Scientist: This site on Erythrobacter glutathione peroxidase mixes greasy side chains with acids, amides and exposed backbone. How does a nanobody cover the oily parts without stranding polar groups away from water?

The target sequence is: MSDEKSNDVPPDHLSVNPRSPAFDAEVLQRGVGIRFKDRVRTDIEEYSISEGWVRVQAGKTVDRKGQPLTIKLTGPVEAWYEDLGDNPPVAKKE

The starting nanobody is: QVQLVESGGGLVQAGGSLRLSCAVSGRSSLVGAAGWFRQAPGKEREFVAGIRWDGGDTYVADSAKGRFTISRDNAKNSVYLQMDSLKPEDTALYYCAALSSMSSGYLDLAEYYLYWGQGTQVTVSS

Co-folded model of the target and the binder:
């Protein structure tokens, strides 16, 4: 039996890039809020909560295949669904 | 869920104007940005213009700069494309599309858009 913790949280690993194995359109369509190093961010392309990193867009530069260039930043990551209103359950590393 | 419905297309002579509208319904708070794309028969879909939901920053494709303006009406949850000085080359099916709130990245990358309308036809005669 699952414990009584709130389970309605985003996955540990998620990407907005459709070419990524961590892409999940159904998850993204719920809206996913991200806090990185205690600041809410709206520029996150990919994150891992358990590994403690995000990838953010590096300005407007693209690679040779037209994909946004990203940089990896390490630090604490928290995520929640935006379709749950105020005070949603938050996924974070314990 | 988010639904997008375009309107305002039609037939217009070269040099004329049209205003396209995109009504955003459902949970519009889940949208991070909206954009217009177009596709002529036998051609690839191409970006026309985009607008960020929170800051209102816009980006317009080079082929449309100076002629097309994208705007948003927060009260009506609508996005507009004002098209002036229309050319026959602008003839296409115009689609409204939206990005998720997590990413407001490059507005011109169609593969990142999660929500799409059905399209509205614009035909510009010479």
């Amino acid at each position: 039996m699952s414990d009584e913790k709130s389970n309605d949280v985003p996955p540990d690993h998620l990407s907005v890039n459709p070419r990524s194995p961590a892409f999940d359109a159904e998850v993204l369509q719920r809206g996913v809020g991200i806090r990185f190093k205690d600041r809410v961010r709206t520029d996150i392309e990919e994150y891992s909560i358990s590994e403690g990193w995000v990838r953010v867009q590096a300005g407007k530069t693209v690679d040779r295949k037209g994909q946004p260039l990203t940089i990896k930043l390490t630090g604490p990551v928290e995520a929640w669904y935006e379709d749950l209103g105020d005070n949603p359950p938050v996924a974070k590393k314990e | 869920q988010v639904q997008l419905v375009e309107s305002g297309g039609g037939l217009v002579q070269a040099g004329g104007s049209l205003r396209l509208s995109c009504a955003v319904s459902g949970r519009s708070s889940l949208v991070g940005a909206a954009g217009w794309f177009r596709q002529a028969p036998g051609k690839e879909r191409e970006f026309v213009a985009g607008i960020r939901w929170d800051g209102g920053d816009t980006y317009v494709a080079d082929s449309a700069k100076g002629r097309f303006t994208i705007s948003r009406d927060n009260a009506k949850n609508s996005v507009y494309l004002q098209m002036d000085s229309l050319k026959p080359e602008d003839t296409a099916l115009y689609y409204c599309a939206a990005l998720s709130s997590m990413s407001s990245g490059y507005l011109d990358l169609a593969e990142y858009y999660l929500y799409w309308g059905q399209g509205t036809q614009v035909t510009v005669s010479s």

Colleague: We can compare variants with the best design so far, the template. The structures are computer models, and the binding effects are predicted from them, not measured. Numbering runs sequentially along each chain, without an antibody scheme.

Scientist: Does S104Y, in the binder's CDR3 loop, make this a better binder?

Colleague: No, it's predicted to be about the same. Serine grazes target T42, whereas tyrosine packs against it and hydrogen-bonds to it. Binder M102 and G105 also gain hydrogen bonds. Perhaps these merely replace bonds to water. The template keeps serine.

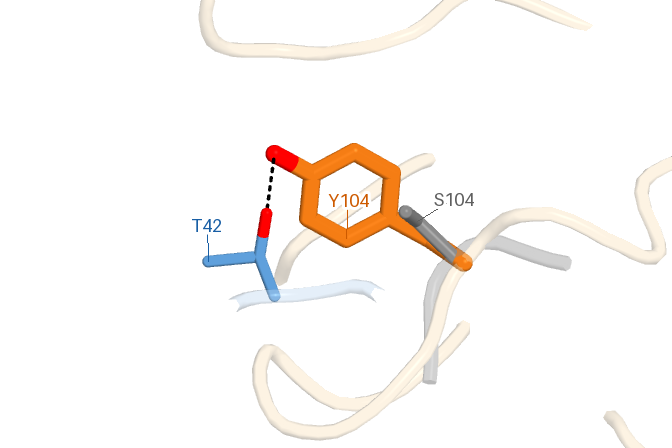
S104Y beside target T42, with the old side chain gray, the new one orange and target residues blue. The close-ups each come from a single predicted structure, whose polar contacts are dashed; the text goes by what most predictions agree on, which may be fewer bonds.

Scientist: Does the L30V variant, in CDR1, hold on more tightly?

Colleague: Seemingly yes, by prediction. Leucine rests against target R30 and E82, and the shorter valine adds G31 and D83, suggesting a snugger fit. Binder Y106 gains a hydrogen bond to target E45, while binder S101 loses its bond to E82. This becomes the template.

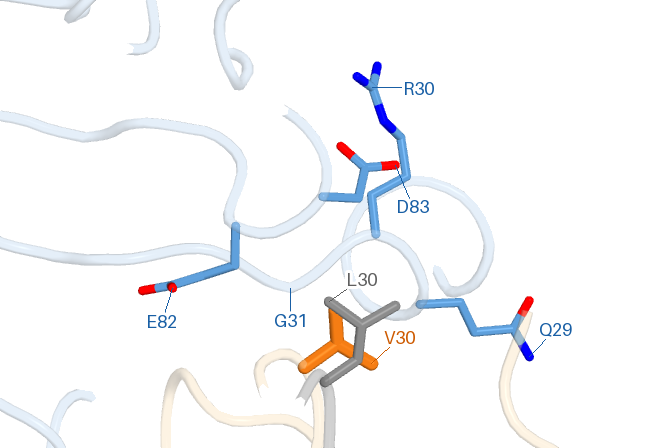
L30V with target Q29, R30, G31, E82 and D83.

Scientist: Suppose I say G32S, also in CDR1, would impair recognition. True?

Colleague: True, the models say it would. Neither residue has steady contact with the target, but binder M102 loses touch with target I34. Glycine may permit a loop shape that supports CDR3 indirectly, and it stays.

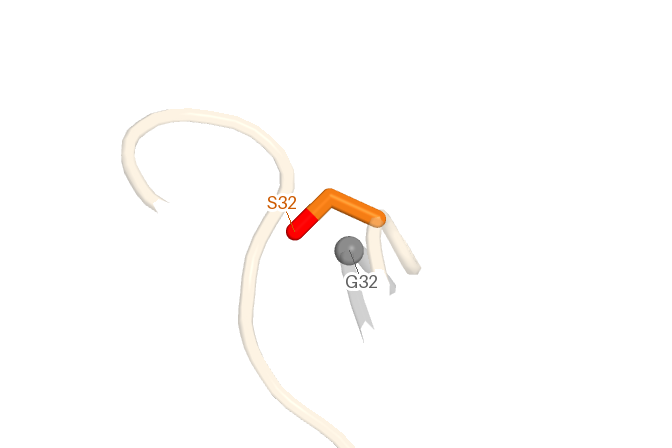
G32S, with no target residue close enough to draw.

Scientist: Does S101A, in CDR3, improve the binder?

Colleague: No, it's predicted to be far worse. Serine only brushes target G31, V32, T42 and E82, yet with alanine the binder finds no reliable placement. Those light contacts don't explain the loss, though the hydroxyl might help organize the loop.

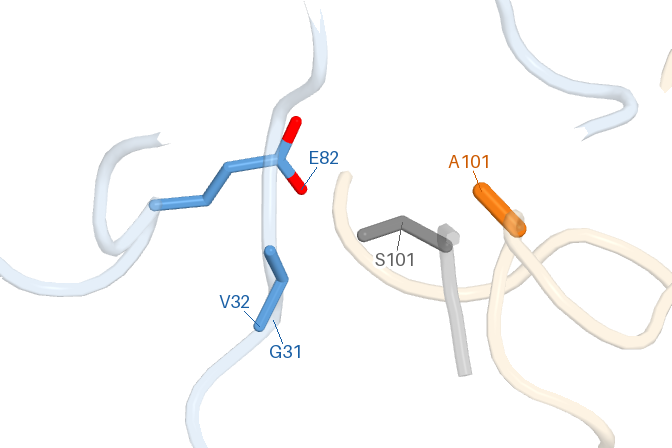
S101A near target G31, V32 and E82.

Scientist: Does Y112E, further along CDR3, tighten the grip?

Colleague: Seemingly not; the predicted grip loosens greatly. Tyrosine lies against target V16, N17, P18 and P68 and hydrogen-bonds to N17. The glutamate variant has no dependable binding geometry. A charge probably suits this largely nonpolar patch poorly, especially near target E45.

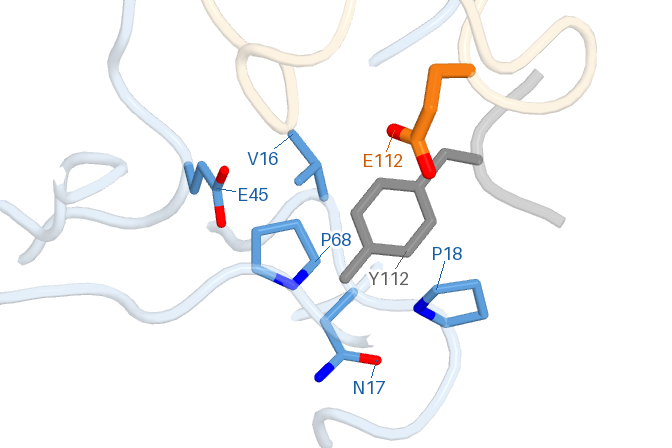
Y112E with target V16, N17, P18, E45 and P68.

Scientist: Then Y112H would impair recognition too. True?

Colleague: True in the models, though less severely. Histidine keeps both target prolines but gives up V16 and N17, so its smaller ring seems to cover too little. Binder Y106 also trades its hydrogen bond to target E45 for one to the L69 backbone. Tyrosine stays.

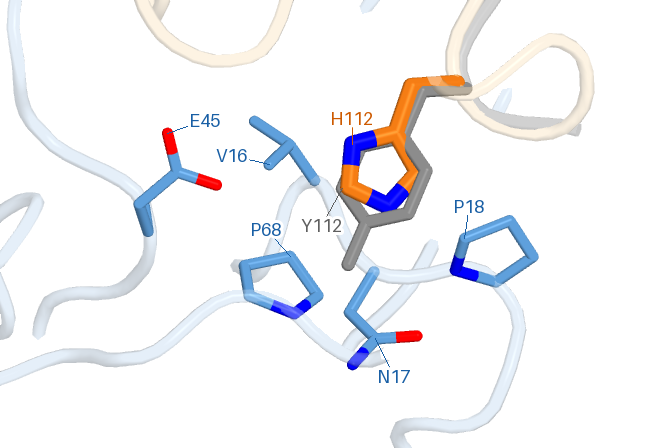
Y112H with target V16, N17, P18, E45 and P68.

Scientist: Do V30Q, G32S and S103N together make a better binder?

Colleague: No, a far worse one by prediction, with no trustworthy placement. The edits remove valine's fit around target G31 and replace the CDR3 serine that rests on target V16. G32S is unfavorable alone, but the blame can't be apportioned.

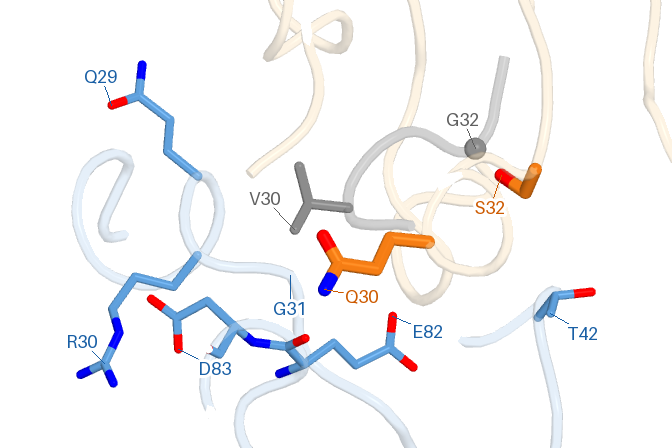
V30Q and G32S with target Q29, R30, G31, T42, E82 and D83.

Scientist: Does the variant with S100W, M102Y and S104T, all in CDR3, hold more tightly?

Colleague: Seemingly not; its predicted hold is much weaker, and its position uncertain. In the template, M102 nestles among target L14, V16, V32, I34, I44 and Y47, while binder S100 skims target L28 and S104 bonds backbone to backbone with T42. The added rings may crowd this area, but no edit is isolated.

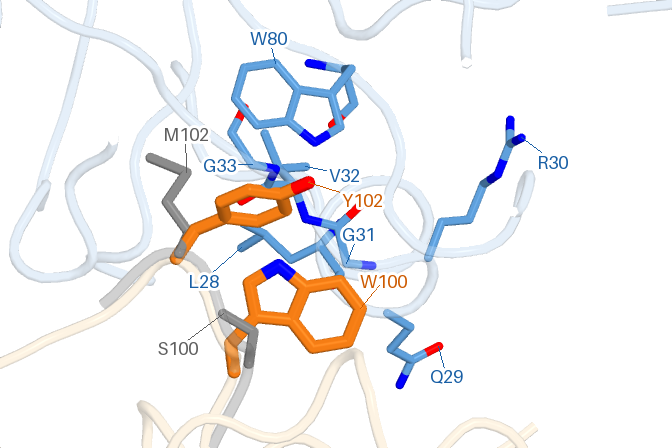
M102Y and S100W laid onto the template's pose, with target L28 through G33 and W80.

Scientist: D57S in CDR2, with S101A and S104R, would impair recognition. True?

Colleague: True, and the predicted loss is large. Binder position 57 has no steady contact either way, and alanine only grazes target T42 and E82. Arginine keeps the backbone bond to T42 and adds packing and another hydrogen bond there. S101A is the suspect, given its showing alone.

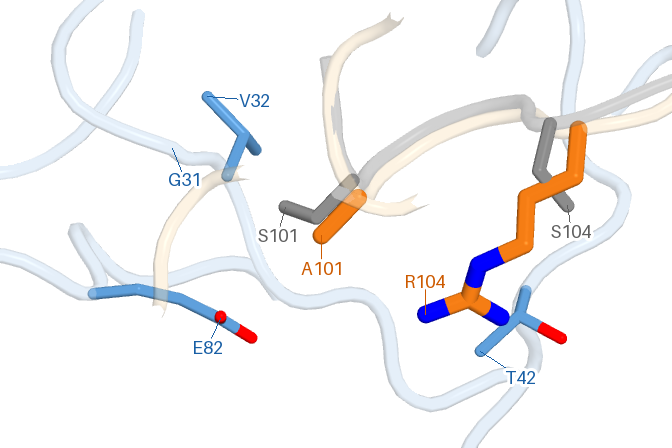
S101A and S104R with target G31, V32, T42 and E82.

Scientist: Does E111N, in CDR3, make a better binder?

Colleague: No, it's computed to be about level. Asparagine still leans on target P18 but loses the salt bridge to R19, while binder D54 gains a hydrogen bond to target T42. The bridge may be worth little, or the new bond may compensate. The template keeps glutamate.

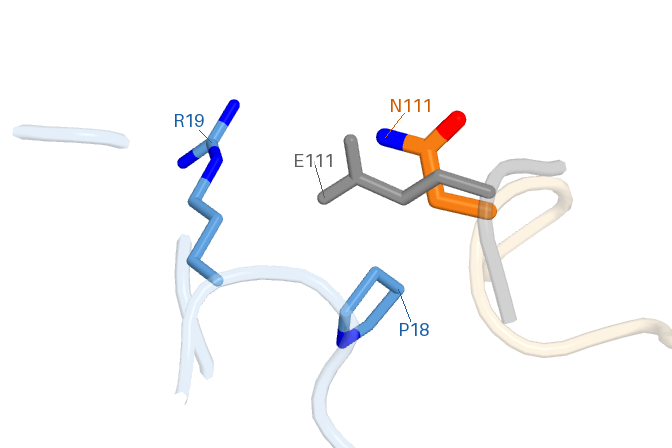
E111N beside target P18 and R19.

Scientist: Does the variant with CDR3 edits S103G, Y106T and D108S hold more tightly?

Colleague: Seemingly yes, the predicted grip improves. Position 103 trades packing on target V16 for a backbone bond to T42. Tyrosine 106 touches target V16, E45, Q57 and P68 and bonds to E45; threonine keeps P68 and bonds through its backbone to Q57. Position 108 has no steady contact either way.

Elsewhere, binder D54, S100 and E111 gain hydrogen bonds to target T42, the L28 backbone and Q67, respectively, while binder Y112 loses its bond to N17. The loop may be settling differently. No single edit earns the credit, and all three enter the template.

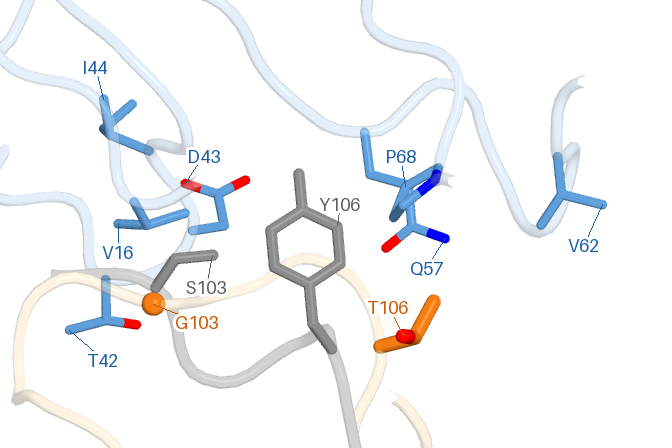
Y106T and S103G with target V16, T42, D43, I44, Q57, V62 and P68.

Scientist: M102V would impair recognition. True?

Colleague: True, severely so in the prediction. Valine still touches target V16, L28, V32 and I34 but no longer reaches L14, I44 or Y47. CDR1 also loses contacts with target E82 and D83, despite some gains along CDR3. Methionine's long, flexible chain seems to fill this hydrophobic pocket better.

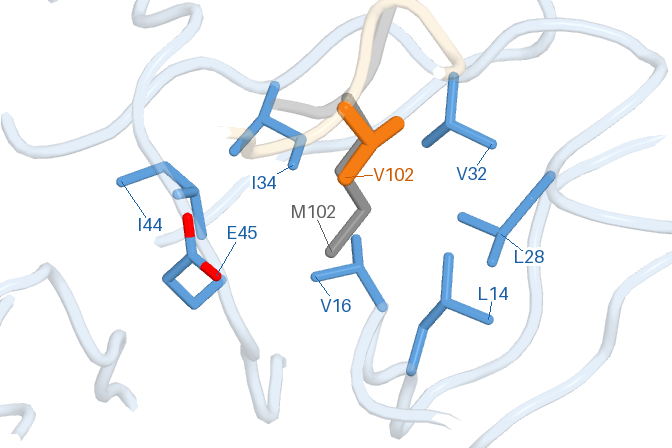
M102V among target L14, V16, L28, V32, I34, I44 and E45.

Scientist: Do V30S, M102F and T106Y make a better binder?

Colleague: No, the computed result is far worse. Phenylalanine reaches much of the pocket, adding target S15, E45 and E46 but losing V32. Tyrosine 106 covers target V16, E45 and P68 without the Q57 bond. Serine 30 surrenders most of valine's packing, and binder R27 and S100 lose their hydrogen bonds. Broader contact in one place may cost the fit elsewhere.

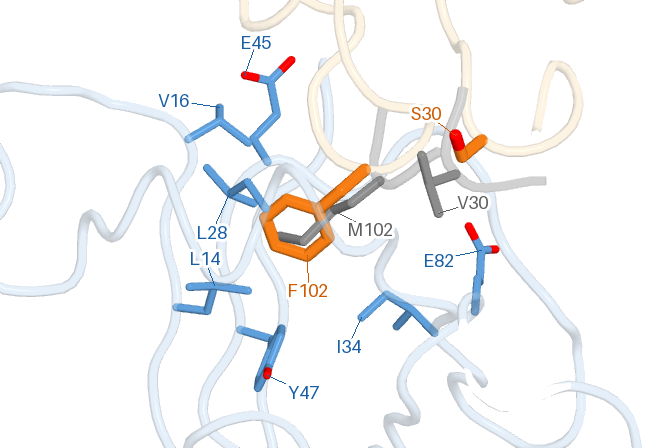
M102F and V30S with target L14, V16, L28, I34, E45, Y47 and E82.

Scientist: Does the S101L, T106S and Y112L variant grip more tightly?

Colleague: Seemingly not; the predicted grip is far looser, with no credible placement. In the template, S101 now hydrogen-bonds to the target V32 backbone and Y112 to target Q67. Leucine side chains can make neither bond. Serine 106 also lacks a methyl that may help against target P68. The individual costs are unknown.

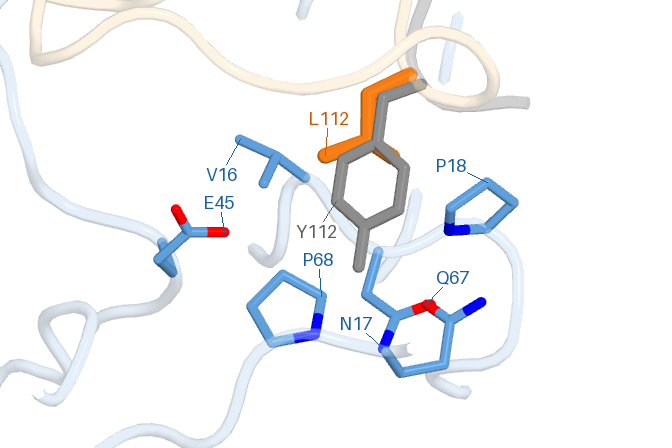
Y112L laid onto the template's pose, with target V16, N17, P18, E45, Q67 and P68.

Scientist: S104V, E111Y and Y115Q, all in CDR3, would impair recognition. True?

Colleague: True, the models show a large drop. Valine gains packing and a backbone bond at target T42. Tyrosine 111 keeps target P18 and Q67 but loses the R19 salt bridge. Glutamine 115 hardly meets target Q29, where tyrosine packs and bonds to the backbone, and binder S100 loses L28. Losing hold on that target helix plausibly outweighs the gains.

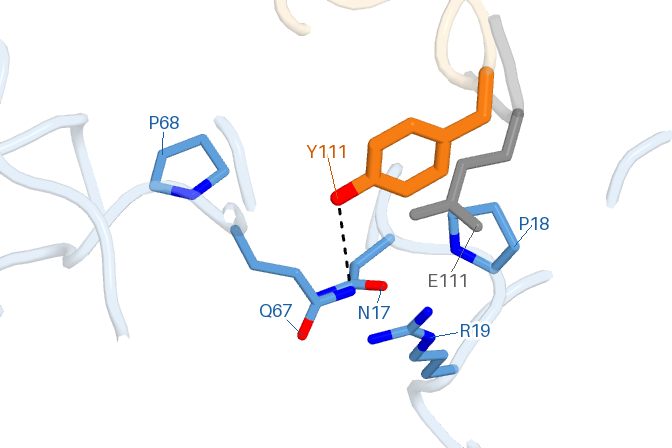
E111Y with target N17, P18, R19, Q67 and P68.

Scientist: Does S100W alone make a better binder?

Colleague: No, a much worse one in the models. Tryptophan touches target V16, F23 and L28 but gives up serine's hydrogen bond to the L28 backbone. Binder L114 loses L28, and binder V30 loses target E82 and D83. The bulky ring appears to displace its neighbors.

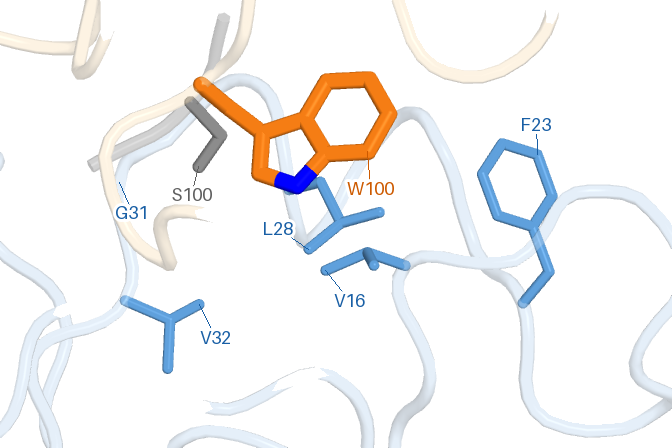
S100W with target V16, F23, L28, G31 and V32.

Scientist: Does the G103Y variant hold on more tightly?

Colleague: Seemingly yes, according to the prediction. Glycine's backbone bond to target T42 gives way to a ring lying against V16, D43 and E45, with a hydrogen bond to E45. Binder Y112 switches its bond from target Q67 to E45, while binder D54 loses T42 and M102 loses I44. A ring with a hydroxyl probably suits this border between oily and acidic surface. This becomes the template.

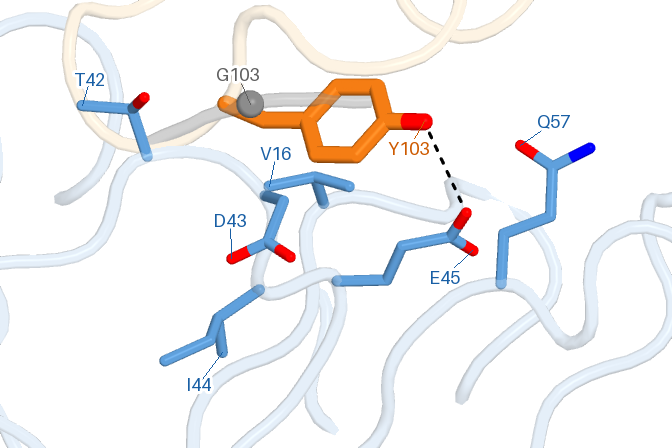
G103Y with target V16, T42, D43, I44, E45 and Q57.

Scientist: V30F, S101A and E111A would impair recognition. True?

Colleague: True, with a large predicted loss. Phenylalanine keeps valine's contacts and adds target E82. However, alanine 101 loses the bond to the target V32 backbone, and alanine 111 loses R19, Q67 and most contact with P18. Binder S29 and S100 lose their backbone partners too. S101A is again suspect, though not isolated here.

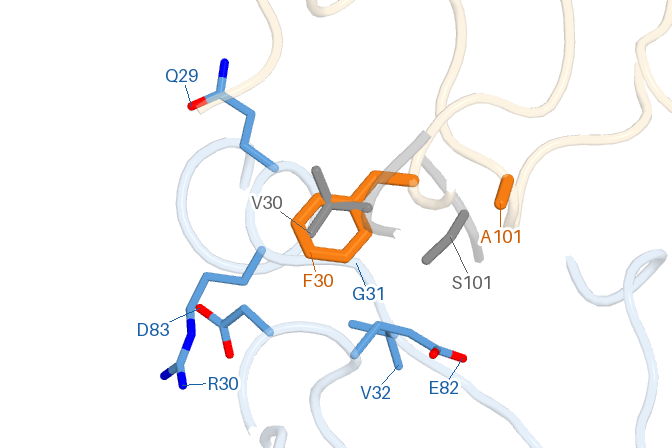
V30F and S101A with target Q29, R30, G31, V32, E82 and D83.

Scientist: Does R27I, in CDR1, make a better binder?

Colleague: No, the prediction is about the same. Arginine rests on target D83, and isoleucine scarcely reaches it, so this contact seems to contribute little. Arginine stays.

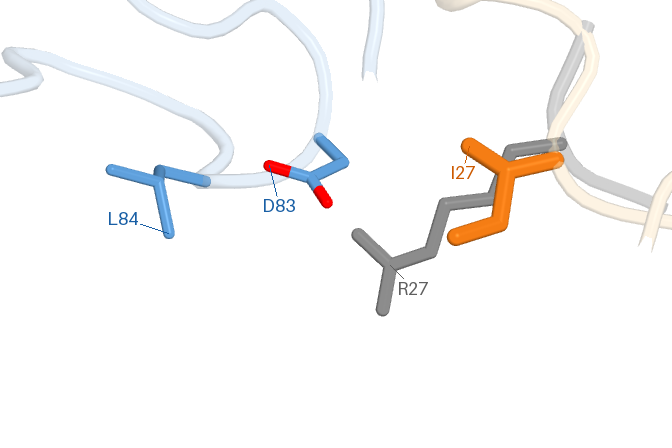
R27I beside target D83 and L84.

Scientist: Which design comes out best overall?

Colleague: The one carrying L30V, S103Y, Y106T and D108S, with position 103 reached by way of glycine. It is predicted to bind far better than the start, and its modelled interface is confident.

Its sequence is: QVQLVESGGGLVQAGGSLRLSCAVSGRSSVVGAAGWFRQAPGKEREFVAGIRWDGGDTYVADSAKGRFTISRDNAKNSVYLQMDSLKPEDTALYYCAALSSMYSGTLSLAEYYLYWGQGTQVTVSS

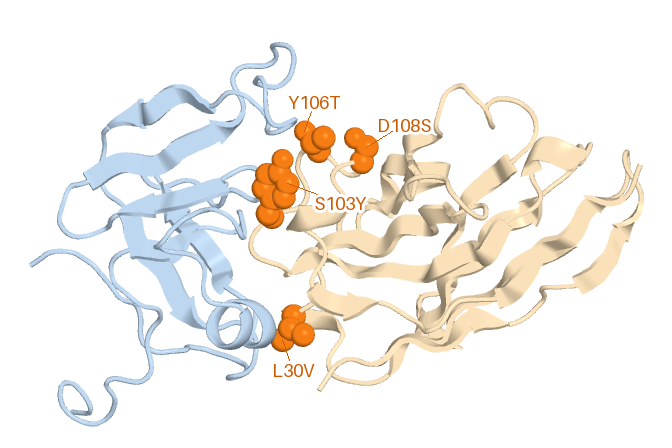
The final complex, with the target pale blue, the binder pale orange and side chains that differ from the start as orange spheres.

Scientist: So what does this target want from a binder?

Colleague: The predictions favor a long, flexible hydrophobic side chain at binder position 102, with methionine reaching the pocket around target L14, V32, I34 and Y47. Beside it they favor serines at 100 and 101, which bond to target backbone, and tyrosines at 103 and 112, which cover target V16 and bond to E45. CDR1 does best with compact valine at 30 and glycine at 32. Binder L114 and Y115 cover the helix around target Q29, though neither is tested alone, and T106 and S108 are supported only as part of a group.

Binder positions 27, 104 and 111 tolerate the single edits tried. The predictions argue against bulk at 100, removing the hydroxyl at 101, shortening 102, and a smaller or acidic residue at 112. Extra contacts seem to help only when the surrounding fit largely survives.